Target: a serine protease from Betaproteobacteria (the sequence may be one domain of it): MLRPARRRILALGLLGGLLPLQAWADFPGTIARVKQSVVAVGTYVPVGNPRFRFLGTGFVVGDGNRVVTNAHVLASVPEGSDEKLVIALPGSGRVVARPVRREAADPDHDLALLRFDGPPLPALSLGDSSAVREGQDVAITGFPLGGSIGIVPVTHKGIVSALTPVGQPLASAQQLDSKTVRRLSLGGYTVLQLDIVSYPGNSGSPLYDPESGAVLGILNMVFVKGTKESALTNPSGISYAIPVSFLKALIGP
Starting binder, a minibinder of 66 residues: SDDEIIALLQQILQELWDYILEVMNAIQDLPDGDEERRAELIARAEAAMDAYERYYELRRRVRRRR

The two are predicted to dock like this:
Amino acid sequence: MLRPARRRILALGLLGGLLPLQAWADFPGTIARVKQSVVAVGTYVPVGNPRFRFLGTGFVVGDGNRVVTNAHVLASVPEGSDEKLVIALPGSGRVVARPVRREAADPDHDLALLRFDGPPLPALSLGDSSAVREGQDVAITGFPLGGSIGIVPVTHKGIVSALTPVGQPLASAQQLDSKTVRRLSLGGYTVLQLDIVSYPGNSGSPLYDPESGAVLGILNMVFVKGTKESALTNPSGISYAIPVSFLKALIGP
Amino acid sequence: SDDEIIALLQQILQELWDYILEVMNAIQDLPDGDEERRAELIARAEAAMDAYERYYELRRRVRRRR
Repeated sequence: MLRPARRRILALGLLGGLLPLQAWADFPGTIARVKQSVVAVGTYVPVGNPRFRFLGTGFVVGDGNRVVTNAHVLASVPEGSDEKLVIALPGSGRVVARPVRREAADPDHDLALLRFDGPPLPALSLGDSSAVREGQDVAITGFPLGGSIGIVPVTHKGIVSALTPVGQPLASAQQLDSKTVRRLSLGGYTVLQLDIVSYPGNSGSPLYDPESGAVLGILNMVFVKGTKESALTNPSGISYAIPVSFLKALIGP
Repeated sequence: SDDEIIALLQQILQELWDYILEVMNAIQDLPDGDEERRAELIARAEAAMDAYERYYELRRRVRRRR
């Protein structure tokens, strides 16, 4: 009659041991899954040297035959160009290129969809960008060195540092296209400002939840210097992600 | 001061960024089959990225002190 408390203590110990293991993130496992869906976007010219030209990073969604990237990644390849759009797959010892075609675009949010035929690739799940908070842990996976040679996807982890209202000018190669700057400056949406190591080849990379691998945004490395906040904080490395809600809208139901 | 340290780190990061861009462009322009030069350029880019990431983290730490 003196030991009912000992049974309760033993049961608590067993439950406690299981809960911490299941609650903790497996970020290396998430990286391994996500990088199967990350591709280099470029062009291929069969008689060229080099034959492959890297344009940016993309990732597979949907049925496994659809690739997301930034619209600006495709800007140097007009429709009808002799350069053929491809995705390049990192393989064990060689890069395999697969032809893609343009499926849809949202130039106002710098998003594009591409499609390829043949065997599907693993696809990423799309998360909920409306639930993203400042200080939330995030990761990117992409091709910081341009992805054209000895391609290994590289992952960086950081945080969402701000939810920035509309149209922060995009970084690096300054653009004179006032129509693009004006569209990004209009009110009506928020971008994810990041504190994360990133490089120019990362444009189009998935921004994802390190625990689940769910996509929260699409990295955009085109930065237009000229905002007061941008000039004061990080002139060489400010990165933004387009919230995944705009990708969901582009894809449709 | 911490502001002077941050300004120096920002200059260093900008110089490393510009060098990384230069090396990335050289890799892209390299003819197929020149694997020795390709490996050399990749090694230079990787070394510069390692330095960039160390200074990036140092700047983050100094900013937290402010």
The structures and binding effects below are computed, not measured: each call rests on how a structure prediction model rates the interface.

## Step 1: Y52→I

Binder Y52, on helix 2, packs against target Y199. Verdict on Y52→I?

Prediction: Detrimental. I52 still packs on Y199, but the pose shifts. Binder D32 loses P50 and the backbone of R51, and E53 loses H156, while W17, I20 and I27 gain small contacts. Isoleucine has no aromatic ring to set against the tyrosine, which may be part of the cost. The reference stays as it was.

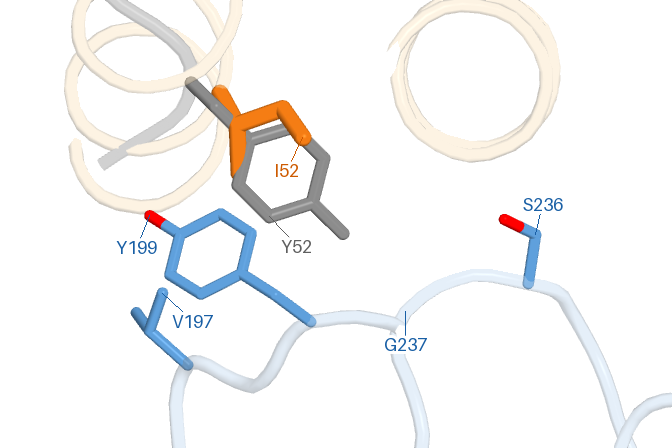
Close-up of Y52→I near target V197, Y199, S236 and G237, with the old side chain in gray, the new one in orange and the target's residues in blue. Here and below, any dashes link polar atoms that lie close in one sampled model; a bond that most other predictions lack is treated as absent in the text.

## Step 2: M24→W

Binder M24, on helix 1, packs on target P144, L145 and P200. Estimate whether M24→W improves, impairs, or maintains binding.

Prediction: Likely maintains. W24 keeps L145 and P200, adds F54, and its side chain hydrogen-bonds to the backbone of P144 and L145. The large ring seems to be accommodated without a net gain. The mutation is not carried forward.

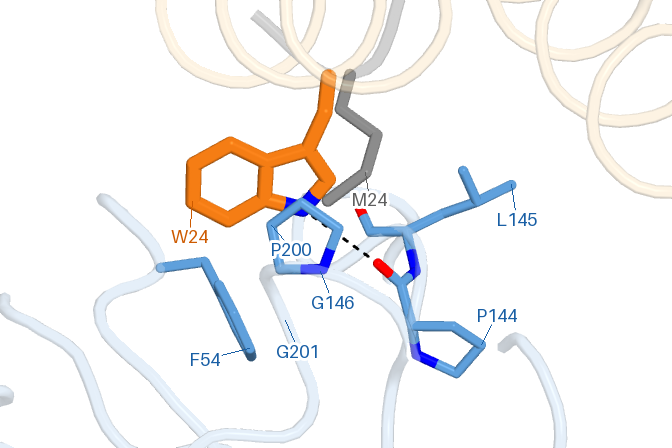
Close-up of M24→W with target F54, P144, L145, G146, P200 and G201.

## Step 3: L13→T + I27→H + D32→L

In the binder's helix 1, L13 has no steady target contact and I27 only grazes S148. D32, in the loop, packs on target P50 and hydrogen-bonds to N49 through its own backbone and to the backbone of R51 through its side chain. Does L13→T + I27→H + D32→L reduce the binder's affinity for the target?

Prediction: Yes, it reduces it, and by a large margin. The model no longer places the binder reliably, so there are no new contacts to read. Leucine cannot replace the hydrogen bond made by D32's side chain, a plausible factor, but the three mutations are not separated. The reference is unchanged.

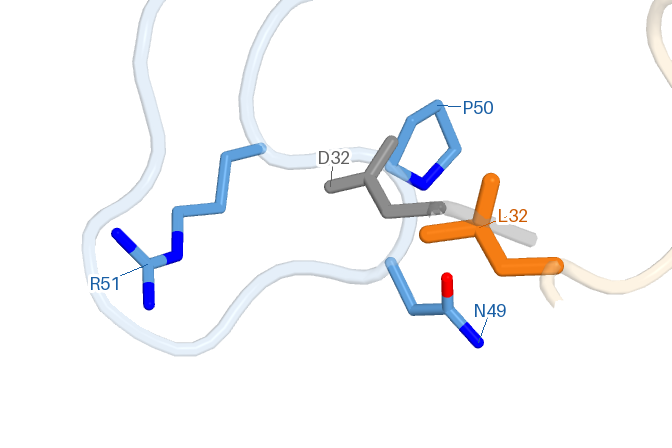
Close-up of D32→L with target N49, P50 and R51.

## Step 4: M49→H

Binder M49, on helix 2, packs on target P144, L145 and Y199, and its backbone hydrogen-bonds to Y199. If M49→H were the only difference from the reference, would binding remain the same?

Prediction: No, it would decrease sharply. This single mutation is enough to cost the model its confidence in the pose. Histidine is more polar than methionine, so it probably suits this largely greasy contact less well. M49 stays.

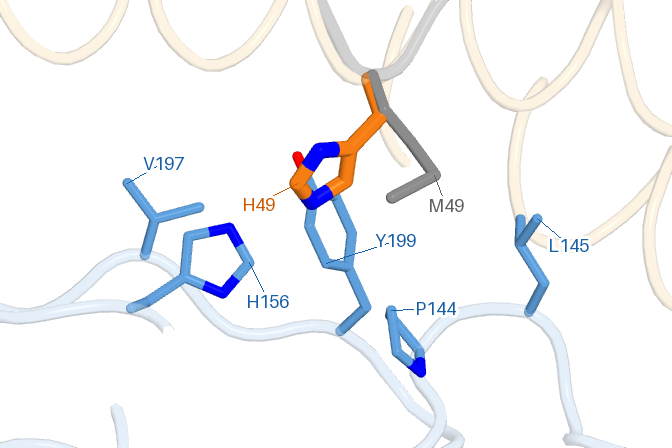
Close-up of M49→H, the variant laid onto the earlier design's pose, with target P144, L145, H156, V197 and Y199.

## Step 5: L30→E + R38→G + E53→V

Binder L30, in the loop, just brushes target P50. On helix 2, R38 packs on I149, while E53 hydrogen-bonds to H156 and Y199 and packs on V197. What would you expect if L30→E + R38→G + E53→V were applied to the binder and then tested against the target?

Prediction: Expect much weaker binding, likely. No dependable pose remains. Valine cannot make E53's side-chain hydrogen bonds, which may contribute, though the blame cannot be divided among the three. None is kept.

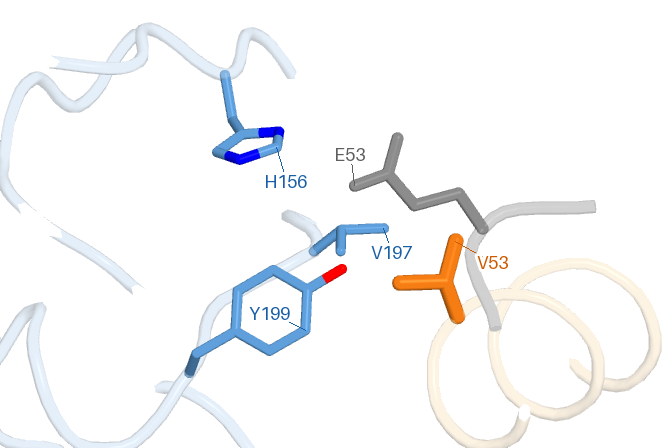
Close-up of E53→V with target H156, V197 and Y199.

## Step 6: Q28→N

Binder Q28, on helix 1, hydrogen-bonds through its side chain to the backbone of target F54. Verdict on Q28→N?

Prediction: Beneficial. N28 keeps that hydrogen bond and also packs on R53 and F54. Nearby, binder D29 gains a salt bridge with R53, and Y56 now packs on I196. The shorter side chain keeps its amide, and probably sits closer to this strand. N28 is carried forward in the new reference.

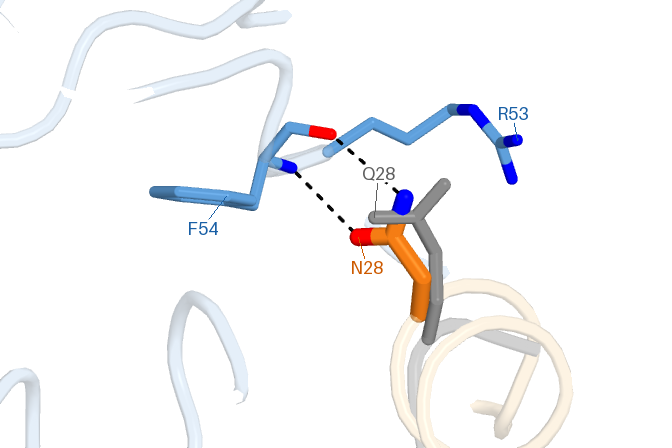
Close-up of Q28→N with target R53 and F54.

## Step 7: N28→S + D29→L + I42→L

Binder N28 holds target R53 and F54 as just described, and D29 forms the salt bridge with R53. I42, on helix 2, packs on S148. Estimate whether N28→S + D29→L + I42→L improves, impairs, or maintains binding.

Prediction: Likely impairs, and heavily. S28 only grazes P50, L29 has no steady contact, and L42 packs on S148 and I149. Contacts from binder Q14, M24 and A45 are also lost. Leucine has no charge to pair with R53, a likely part of the loss, but the mutations were made together. The reference stands.

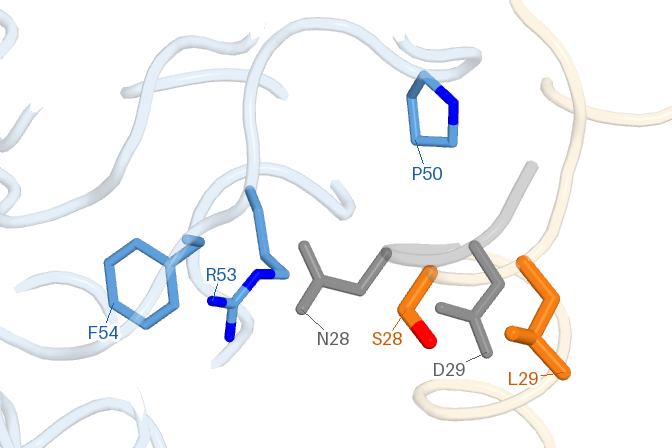
Close-up of N28→S and D29→L with target P50, R53 and F54.

## Step 8: D29→G + A45→M + R59→H

Binder D29 pairs with target R53. On helix 2, A45 packs on L145 and R59 barely reaches S236. Does D29→G + A45→M + R59→H reduce the binder's affinity for the target?

Prediction: Yes, it reduces it, by a wide margin. G29 only skims P50, M45 still packs on L145, and H59 finds no steady partner. Binder Q14, D32 and M49 each lose a contact too. Glycine removes the charge facing R53, which may matter, but the step cannot isolate it. Nothing is carried forward.

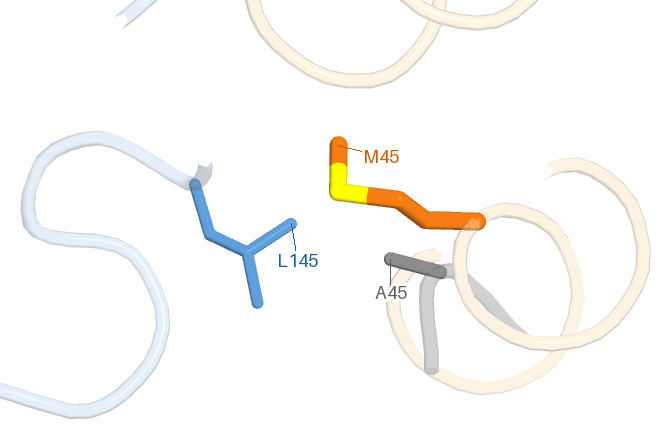
Close-up of A45→M with target L145.

## Step 9: L13→H + Q14→H + Y56→Q

On the binder's helix 1, L13 grazes target S236, and Q14 packs on S236 with a hydrogen bond from its own backbone. On helix 2, Y56 packs on D195, I196 and V197, and its side chain hydrogen-bonds to D195 and the backbone of I196. If L13→H + Q14→H + Y56→Q were the only difference from the reference, would binding remain the same?

Prediction: No, it would decrease greatly. The pose can no longer be trusted. Glutamine is polar but lacks an aromatic ring, so lost packing at position 56 is one possible cause among three mutations. The reference is retained.

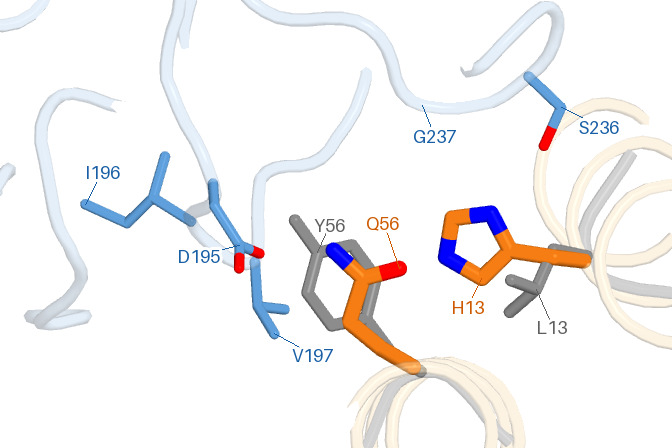
Close-up of Y56→Q and L13→H, the variant laid onto the earlier design's pose, with target D195, I196, V197, S236 and G237.

## Step 10: M24→Y + D32→L + E53→G

Binder M24 now packs on target L145 and P200. D32 keeps its contacts with N49, P50 and R51, with a salt bridge to R51 as well. E53 packs on V197 and Y199 and hydrogen-bonds to Y199. What would you expect if M24→Y + D32→L + E53→G were applied to the binder and then tested against the target?

Prediction: Expect far weaker binding, probably. The model finds no reliable arrangement. Two acidic side chains that bond to the target disappear together, a reasonable suspicion but not a proven cause. All three mutations are dropped.

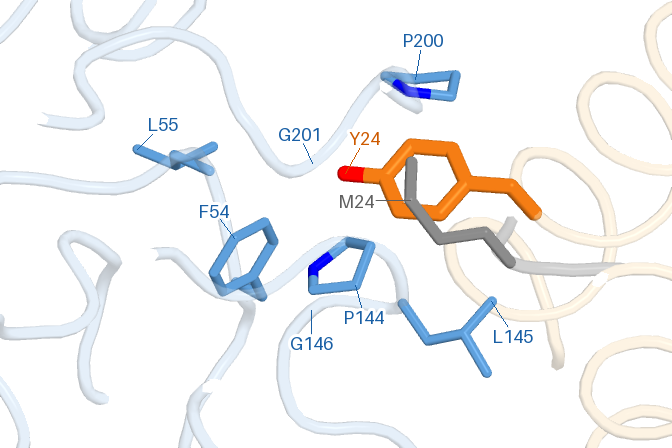
Close-up of M24→Y with target F54, L55, P144, L145, G146, P200 and G201.

## Step 11: Y56→K

Binder Y56 still packs on target D195, I196 and V197, with side-chain hydrogen bonds to D195 and the backbone of I196. Verdict on Y56→K?

Prediction: Detrimental, strongly so. This time the mutation is alone, and the confident pose is still lost. Lysine's positive charge might be expected to suit D195, but it brings no aromatic ring to pack on I196 and V197, and that is probably the greater loss. Y56 remains.

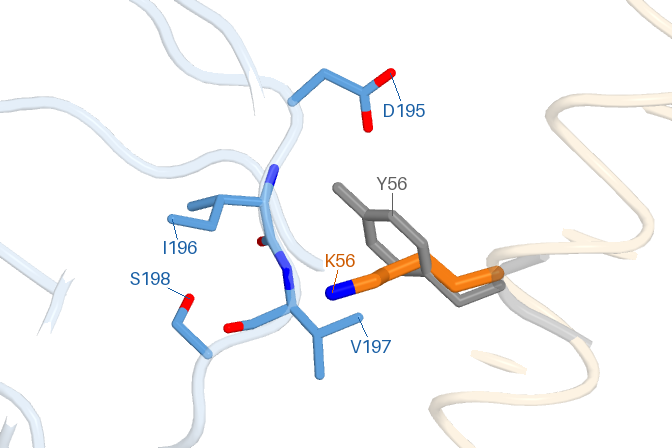
Close-up of Y56→K, the variant laid onto the earlier design's pose, with target D195, I196, V197 and S198.

## Step 12: Q14→Y + Y52→I + E53→W

Binder Q14 contacts target S236, Y52 packs on Y199, and E53 packs on V197 and Y199 with a hydrogen bond to Y199. Estimate whether Q14→Y + Y52→I + E53→W improves, impairs, or maintains binding.

Prediction: Likely impairs, severely. No trustworthy pose survives. Y52→I was already unfavorable by itself in step 1, though less so; the rest of the drop cannot be assigned to either partner. The reference holds.

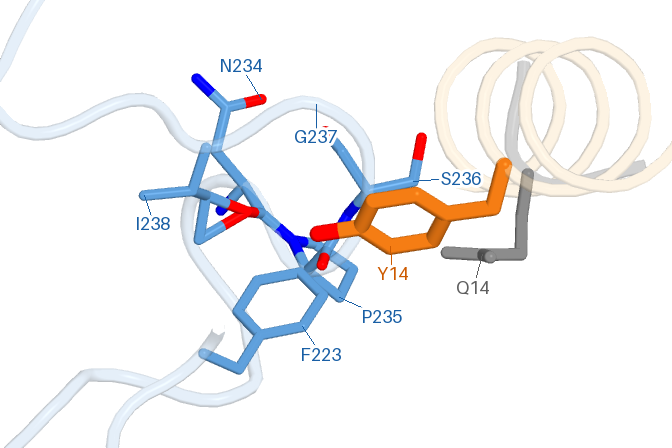
Close-up of Q14→Y, the variant laid onto the earlier design's pose, with target F223, N234, P235, S236, G237 and I238.

## Step 13: W17→F

Binder W17, on helix 1, packs on target P200. Does W17→F reduce the binder's affinity for the target?

Prediction: No, it raises it. F17 packs on Y199, P200, M221 and S236, although Q14 loses its packing on S236. The smaller ring probably fits this surface better while staying aromatic. F17 joins N28 in the new reference.

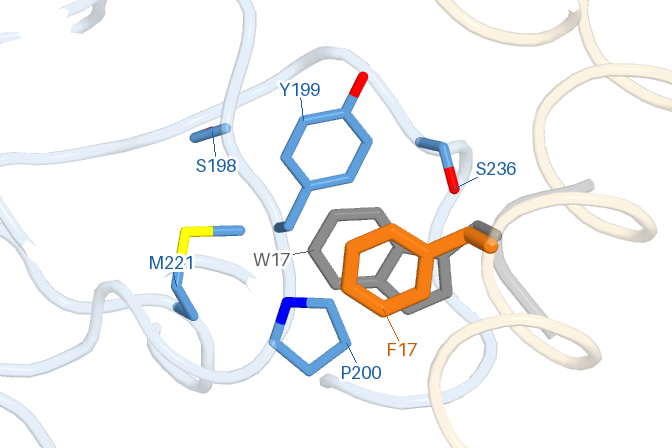
Close-up of W17→F with target S198, Y199, P200, M221 and S236.

## Step 14: F17→N + M24→Q + Y56→F

Binder F17 has the four contacts just listed, and M24 packs on target L145 and P200. Y56 packs on I196, V197 and G237, and its side chain hydrogen-bonds to D195 and the backbone of I196 and G237. If F17→N + M24→Q + Y56→F were the only difference from the reference, would binding remain the same?

Prediction: No, it would increase. N17 hydrogen-bonds to the backbone of S198 and keeps Y199 and P200. Q24 packs on F54, L145 and G146 and hydrogen-bonds to the backbone of G146. F56 loses the hydrogen bonds but packs on D195, I196 and V197. The new polar side chains may pay their way by bonding to target backbone, but credit cannot be split. All three are carried forward.

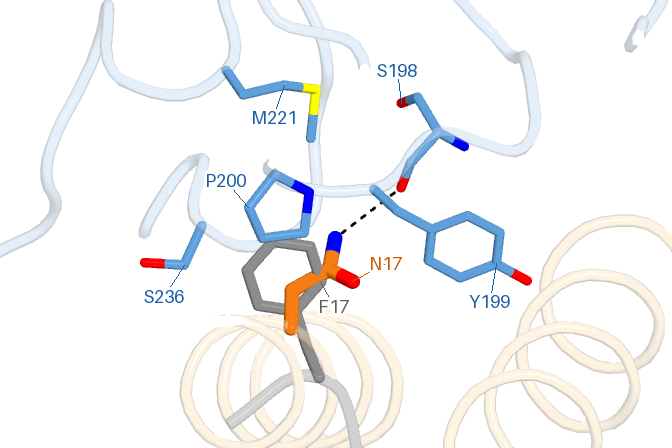
Close-up of F17→N with target S198, Y199, P200, M221 and S236.

## Step 15: R60→M

Binder R60, on helix 2, forms a salt bridge with target D195, packs on it and hydrogen-bonds to its backbone. What would you expect if R60→M were applied to the binder and then tested against the target?

Prediction: Expect roughly unchanged binding. M60 barely meets D195, but neighboring R59 picks up a salt bridge with it, which may compensate. The mutation is not adopted, so the reference from step 14 is the overall best. It carries W17→N, M24→Q, Q28→N and Y56→F relative to the start, and is predicted to bind far better.

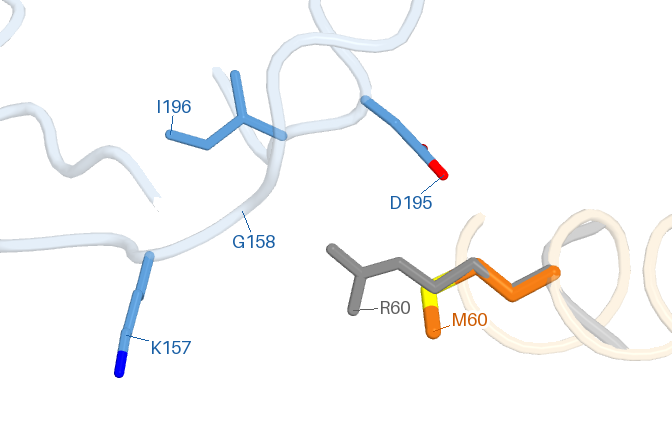
Close-up of R60→M with target K157, G158, D195 and I196.

Final binder: SDDEIIALLQQILQELNDYILEVQNAINDLPDGDEERRAELIARAEAAMDAYERYFELRRRVRRRR

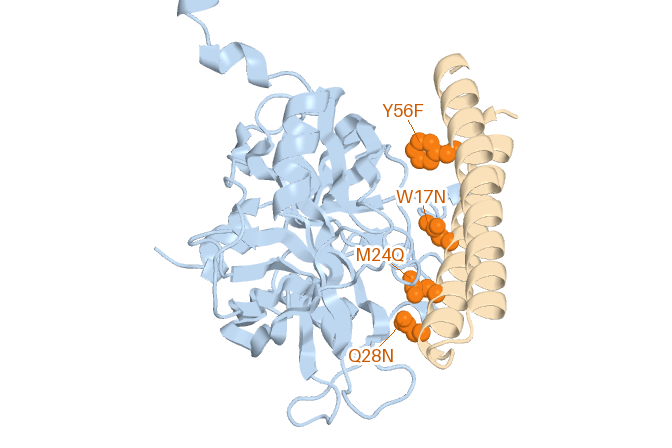
The whole final complex, with the target in pale blue, the binder in pale orange and the side chains that differ from the start as orange spheres.

## What does this target want from a binder?

The predictions favor two helices that combine greasy packing with well-placed polar groups. On helix 2, position 49 wants methionine rather than histidine, against P144, L145 and Y199. Position 52 favors tyrosine over isoleucine on Y199. Position 56 appears to want an aromatic ring beside I196 and V197: lysine alone is predicted to be very harmful, glutamine appears only in a failing group, and phenylalanine sits in a successful one.

On helix 1, asparagine at 28 is the clearest polar gain, beside R53 and F54. Position 17 prefers phenylalanine to tryptophan, and asparagine also works there in the final combination. Position 24 is tolerant: tryptophan is neutral, and glutamine belongs to a successful group.

Acidic residues at 29, 32 and 53 look worth keeping, the first two facing R53 and R51, the third bonding to Y199. Every replacement tried there fares far worse, but always in company, so this advice is tentative. Near D195, positive charge is present in the final design, yet R60 alone seems dispensable.

What to avoid, on these predictions, is losing the ring at 52 or 56, putting histidine at 49, or changing several contact residues at once without testing each separately.